Researcher: The target is a methyl-accepting chemotaxis protein from the Pseudomonas syringae group.

Target sequence: MQKILKAIRELQRRIAETMEQIQKALKDPSLSPEERRTKAAALQTVLTTLQAQVSNSTADLSSLMNSLNSSDADKTKAGMLVLAKM

Starting nanobody, numbered sequentially: QVQLVESGGGLVQAGDSLRLACAASGIIFFINKMGWFRQAPGKEREYIARINVNIGITYYADSVKGRYTISRDNAKNTAYLQMNSLKPEDTANYYCAAGVNPSRGFTPENYNYWGQGTQVTVSS

Folding the sequences together gives this model.
């Protein structure tokens, strides 16, 4: 369980990092306007992919928790921890 | 632009073990899950197992639960299917599949990319 939560948090960390990289690319004075847009577009594709990976992983975690016949409190706690990191 | 290549199939006797591999190449960053299906002559393609490539959660069809193990080596972008206690009923063409969309991954329609298949034949 802890390894799964750590993997989801790592995906969320990469999302935050990618959002920062997009902002840096759009403001980079060493790049032309075209270079800024091209770099930001590539980073946006990475961001969209990471967001889908979090969505899939959250659904798989929820399904795993259900199959373990976990108490309602355990399911709520696991779901809230994932959402709080989004 | 994802290519999947299965290997490890062959002819074995009942009770034997066999390990299948599925190497993924191309634009694989978008892959969210990998799975194995099988198809015996005259039957529909049957879901066997799948793995979430990001967090490693696995699922198995009831027909193989306890005998088969799916795993993944992230560094090699390769999924494995360890098949133990093989039975003649396990004889089939085994297909690797990869999916990119959010989905349960229990039917062939949930997968975007497919390998060519590898034949496993289990004799009595």
């Amino acid at each position: 369980m802890q390894k799964i939560l750590k993997a989801i948090r790592e995906l969320q960390r990469r999302i935050a990092e990618t959002m920062e990289q997009i902002q840096k690319a759009l403001k980079d004075p060493s790049l032309s306007p075209e270079e800024r847009r091209t770099k930001a577009a590539a980073l946006q594709t990475v961001l969209t992919t990471l967001q889908a990976q979090v969505s899939n992983s959250t659904a798989d975690l929820s399904s795993l928790m259900n199959s373990l016949n976990s108490s309602d409190a355990d399911k709520t706690k696991a779901g809230m921890l994932v959402l709080a990191k989004m | 632009q994802v290519q999947l290549v299965e290997s490890g199939g062959g002819l074995v006797q009942a009770g034997d073990s066999l390990r299948l591999a599925c190497a993924a190449s191309g634009i694989i960053f978008f892959i969210n899950k990998m799975g194995w299906f099988r198809q015996a002559p005259g039957k529909e393609r049957e879901y066997i197992a799948r793995i979430n490539v990001n967090i490693g959660i696995t699922y198995y069809a009831d027909s193989v639960k306890g005998r088969y193990t799916i795993s993944r080596d992230n560094a090699k972008n390769t999924a494995y299917l360890q098949m133990n206690s093989l039975k003649p009923e396990d004889t089939a063409n085994y297909y690797c599949a990869a999916g990119v969309n959010p989905s349960r991954g229990f039917t062939p329609e949930n997968y975007n990319y497919w390998g060519q298949g590898t034949q496993v034949t289990v004799s009595s």

Modeller: All structures and binding outcomes here are computed, and none has been measured.

Researcher: In what direction, if any, would Asn52 to Gln in the binder's CDR2 move binding?

Modeller: Sharply downward, by prediction. Asn52 hydrogen-bonds to the target's Ser57 and Asp60, whereas the Gln candidate finds no reliable pose. The extra methylene probably pushes the amide past its partners.

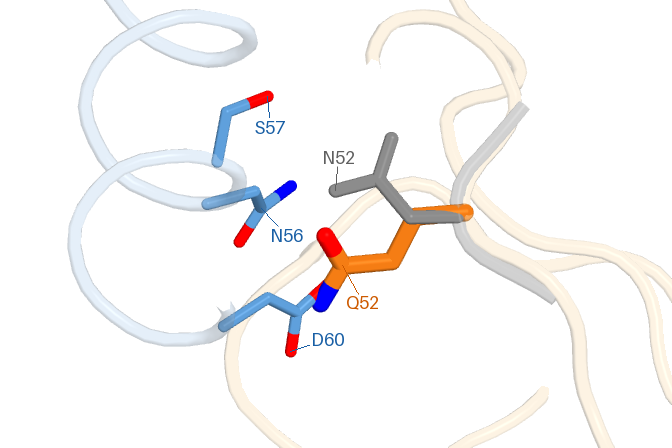
Asn52 to Gln laid onto the parent's pose, with the old side chain gray, the new orange, and target Asn56, Ser57 and Asp60 blue. Each close-up shows one of several predicted models, with close polar atoms joined by dashes; the discussion ignores those that don't recur across predictions.

Researcher: Would Phe29 to Ser, in CDR1, beat the parent?

Modeller: Probably not; they're predicted to be about even. Ser loses the ring's packing on target Val46, Thr49 and Leu50 but keeps the backbone hydrogen bond to Gln53. New contacts may compensate: binder Asn32, Asn101 and Arg104 engage target Gln53, Asn56 and Asp60, respectively. The parent stays.

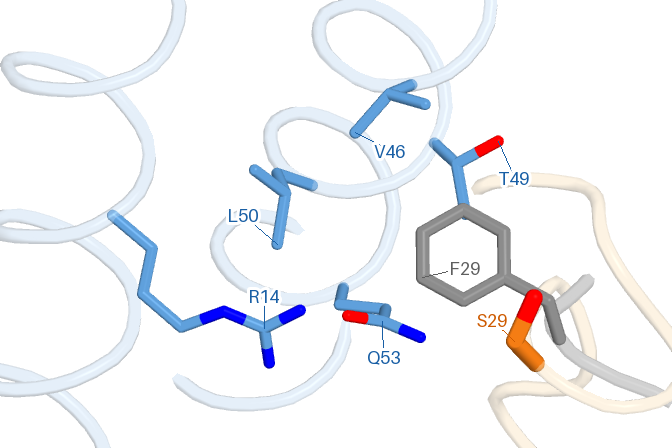
Phe29 to Ser, with target Val46, Thr49, Leu50 and Gln53.

Researcher: Should Asn52 to Glu be considered a downgrade?

Modeller: Yes, a large predicted downgrade. The bonds to target Ser57 and Asp60 give way to an uncertain placement. Glu is as long as Gln, cannot donate hydrogen bonds when charged, and would likely repel that aspartate.

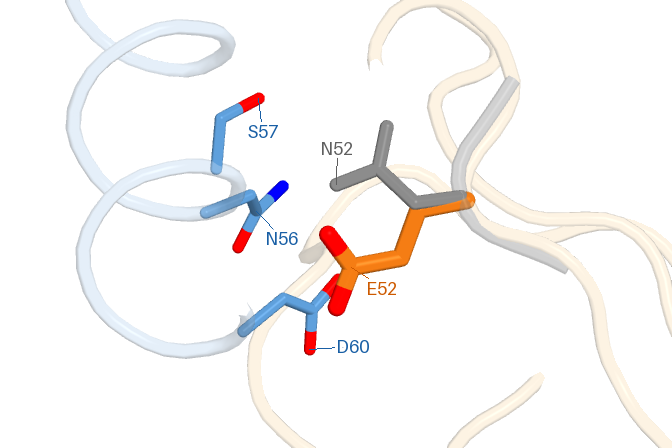
Asn52 to Glu laid onto the parent's pose, near target Asn56, Ser57 and Asp60.

Researcher: Which way would Phe30 to Asp, in CDR1, move binding?

Modeller: Downward, in the prediction. Phe30 rests against target Thr45 and Thr49, and with Asp the complex is no longer well defined. A small, charged group is presumably a poor cover for those threonines.

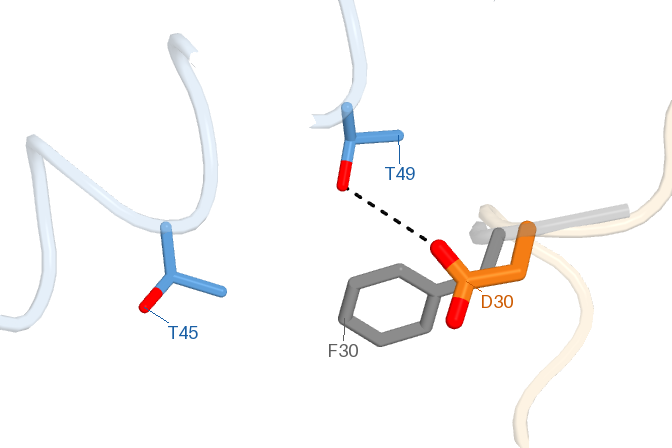
Phe30 to Asp, with target Thr45 and Thr49.

Researcher: If Lys33 to Tyr were built, also in CDR1, would it outdo the parent?

Modeller: Most likely, yes; it's predicted to bind better and becomes the parent. Lys makes no lasting contact, while Tyr lies against target Asn56 and Asp60 and hydrogen-bonds to the latter. That apparently outweighs losing binder Arg50's salt bridge to target Asp60 and binder Asn54's packing on target Leu11.

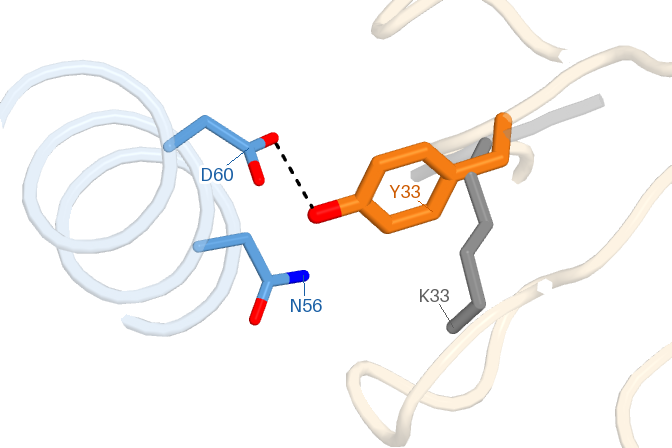
Lys33 to Tyr, with target Asn56 and Asp60.

Researcher: Is Tyr33 to Trp a step down from that?

Modeller: Yes, a predicted step down. Trp still touches target Asn56 but gives up both the packing and the hydrogen bond with Asp60. Its bulkier ring probably cannot put a donor where the hydroxyl sits.

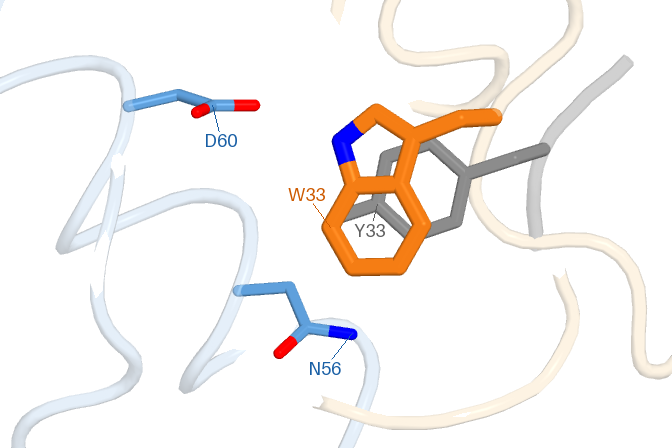
Tyr33 to Trp, with target Asn56 and Asp60.

Researcher: Where would Asn52 to Tyr take binding?

Modeller: Far down, as modelled. Asn's bonds to target Ser57 and Asp60 are replaced by no dependable arrangement. Gln, Glu and Tyr are all larger than Asn, which suggests a tight site suited to a short polar group.

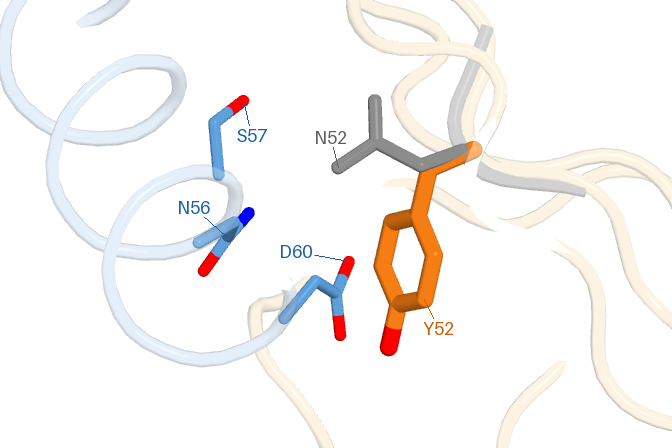
Asn52 to Tyr laid onto the parent's pose, near target Asn56, Ser57 and Asp60.

Researcher: Would Ile55 to Leu, in CDR2, come out ahead?

Modeller: Probably not; it's expected to fall far short. Ile55 nestles against target Ile4, Ala7 and Ser57, but the Leu candidate has no convincing fit. Both are equally large and hydrophobic, so shape may matter: Ile branches at the beta carbon, Leu one carbon farther out.

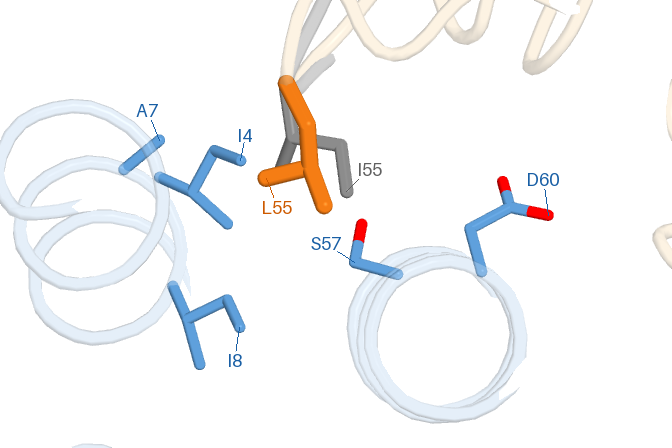
Ile55 to Leu, with target Ile4, Ala7 and Ser57.

Researcher: Does Ile55 to Asn count as a downgrade?

Modeller: Yes, a severe one by prediction, with no settled pose. Asn lacks the beta branch too, and would bring a polar amide to the nonpolar surface of target Ile4 and Ala7 that Ile covers.

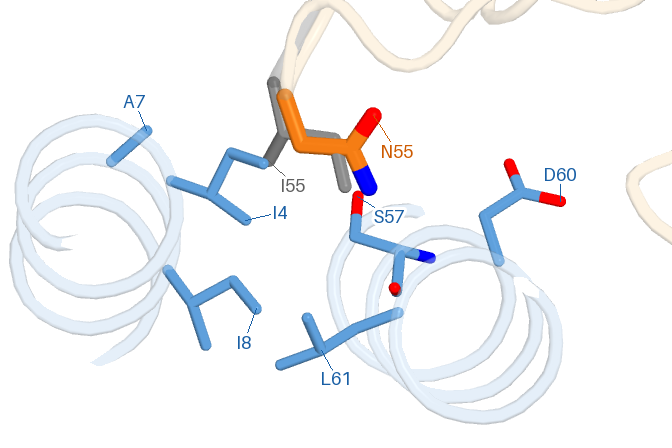
Ile55 to Asn laid onto the parent's pose, near target Ile4, Ala7 and Ser57.

Researcher: How would binding shift with Ile55 to Gln plus Pro102 to Phe in CDR3?

Modeller: Steeply downward, by calculation. In the parent, Ile55 meets target Ile4, Ala7 and Ser57, and Pro102 meets target Asn56; this candidate cannot be placed with confidence. Gln adds polarity, while Phe adds bulk and frees the loop's backbone, so either could be responsible.

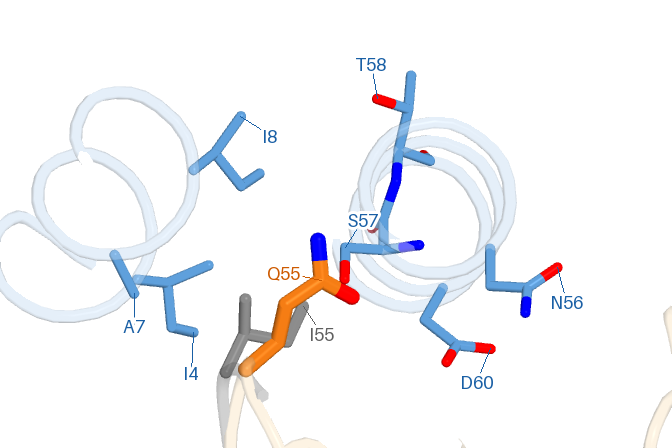
Ile55 to Gln in the double replacement, laid onto the parent's pose near target Ile4, Ala7 and Ser57.

Researcher: Could Tyr33 to Glu beat the parent?

Modeller: Probably not; its predicted binding falls short. Tyr's packing on target Asn56 and Asp60 goes, along with its hydrogen bond. Glu instead sets a negative charge beside that aspartate, which likely repels it.

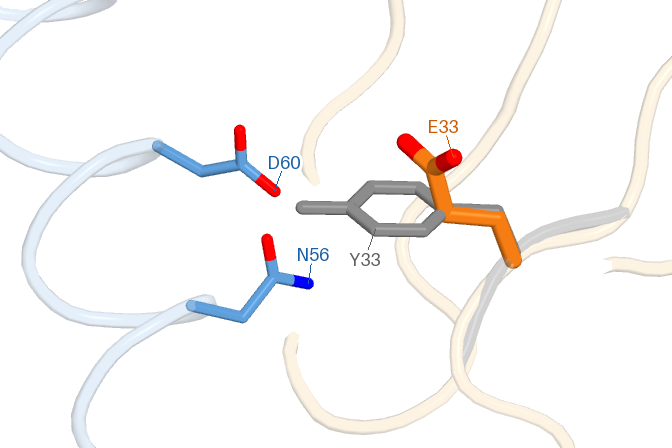
Tyr33 to Glu, with target Asn56 and Asp60.

Researcher: Is Ile55 to Met with Tyr59 to His, both in CDR2, a downgrade?

Modeller: Yes, a large computed downgrade, and its binding position is unresolved. Flexible Met may fit target Ile4, Ala7 and Ser57 less snugly than Ile. His may be too short to reproduce Tyr59's packing and hydrogen bond with target Asp60. Their effects can't be separated.

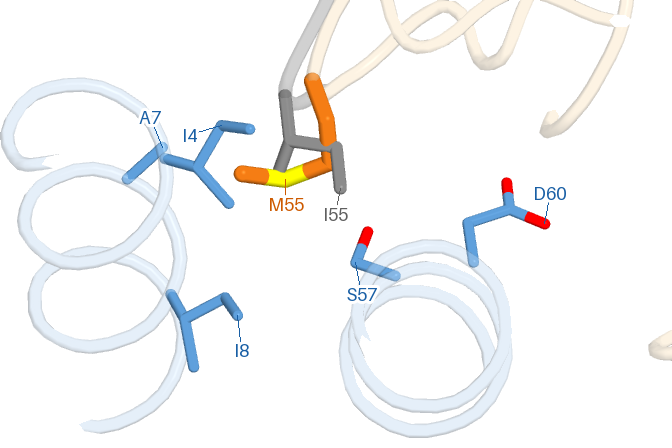
Ile55 to Met in the double replacement, with target Ile4, Ala7 and Ser57.

Researcher: In what direction would Ile55 to Val, with Thr107 to Val in CDR3, move binding?

Modeller: Upward, by prediction, and both carry into the new parent. Val55 keeps the beta branch and the packing on target Ala7 and Ser57, though it loses Ile4. Binder position 107 has no persistent target contact before or after. The contacts don't explain the gain, and neither replacement can be credited alone.

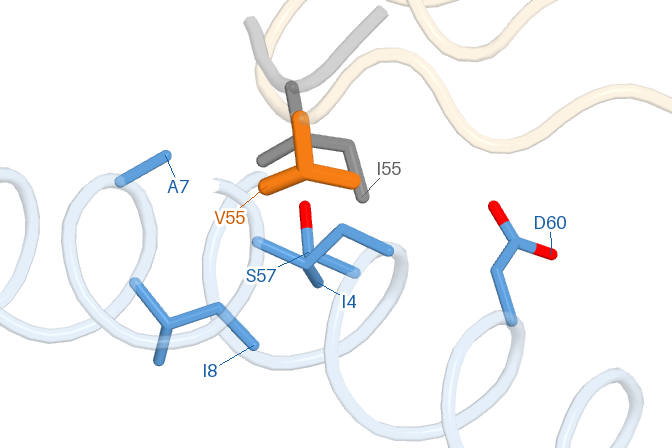
Ile55 to Val in the double replacement, with target Ile4, Ala7 and Ser57.

Researcher: Would Tyr33 to Phe improve on this parent?

Modeller: Probably not; it's modelled to bind less well. Phe lacks only the hydroxyl, yet loses steady contact with target Asn56 and Asp60, and binder Asn32's hydrogen bond to target Gln53 also disappears. The hydroxyl's bond to target Asp60 seems to hold the ring in place.

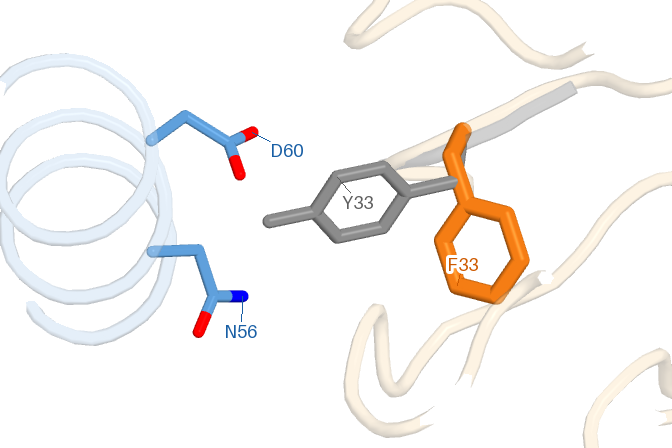
Tyr33 to Phe, with target Asn56 and Asp60.

Researcher: Should Arg104 to Pro, in CDR3, be considered a downgrade?

Modeller: No, a predicted upgrade, and it becomes the parent. Neither side chain stays in touch with the target, so contacts offer no explanation. Proline might stiffen the loop in a useful shape, but that is conjecture.

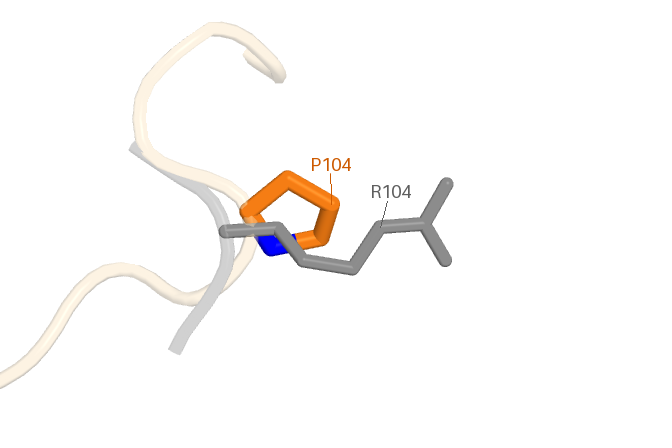
Arg104 to Pro, with no target residue close enough to draw.

Researcher: Which way would Tyr33 to Lys together with Val55 to Leu send binding?

Modeller: Strongly downward, as computed, with no trustworthy pose. The parent's Tyr33 contacts target Asn56 and Asp60, and its Val55 contacts Ala7 and Ser57. Lys and Leu each compared unfavorably at these positions earlier, so both may contribute.

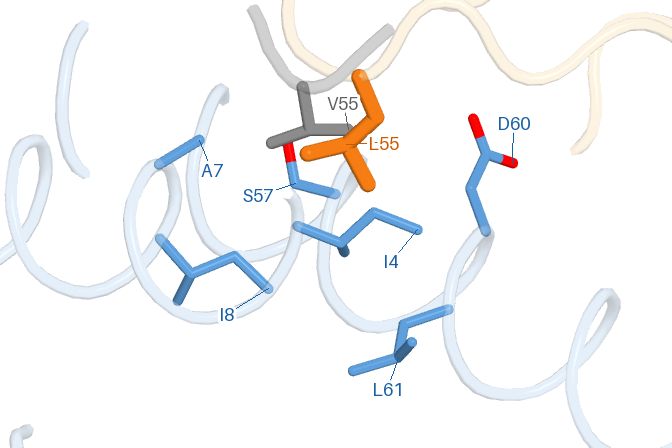
Val55 to Leu in the double replacement, with target Ile4, Ala7 and Ser57.

Researcher: Which design is best overall?

Modeller: The one carrying Lys33 to Tyr, Ile55 to Val, Arg104 to Pro and Thr107 to Val. It's predicted to bind far better than the start, with a confidently modelled interface.

Final sequence: QVQLVESGGGLVQAGDSLRLACAASGIIFFINYMGWFRQAPGKEREYIARINVNVGITYYADSVKGRYTISRDNAKNTAYLQMNSLKPEDTANYYCAAGVNPSPGFVPENYNYWGQGTQVTVSS

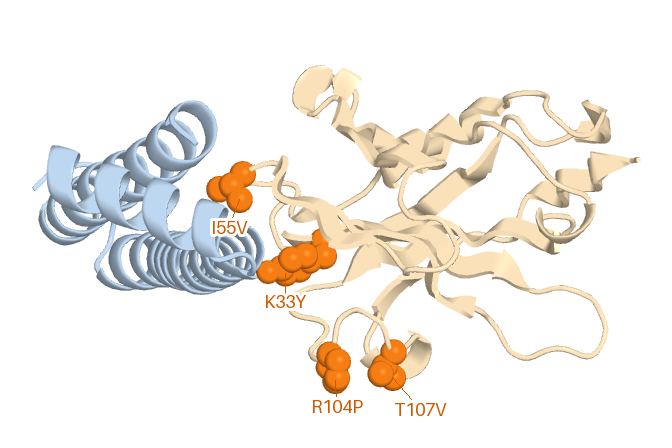
The final complex, with the target pale blue, the binder pale orange and the replaced side chains as orange spheres.

Researcher: What does this target want from a binder?

Modeller: The predictions favor hydrogen-bond donors around the target's helical Asp60: binder Tyr33, Tyr59 and a short Asn52 that also bonds to target Ser57. They favor beta-branched Val or Ile at binder position 55, against target Ala7 and Ser57. Beside it, binder Ile57 covers target Ile4, Leu61 and Leu64, though it was never varied.

In CDR1, Phe30 is preferred over Asp against target Thr45 and Thr49, while position 29 tolerates Ser, which keeps the backbone bond to target Gln53. Pro104 is favored without direct contact.

The predictions argue against acidic side chains near target Asp60, larger residues at binder position 52, Leu or polar amides at 55, and rings lacking tyrosine's hydroxyl at 33.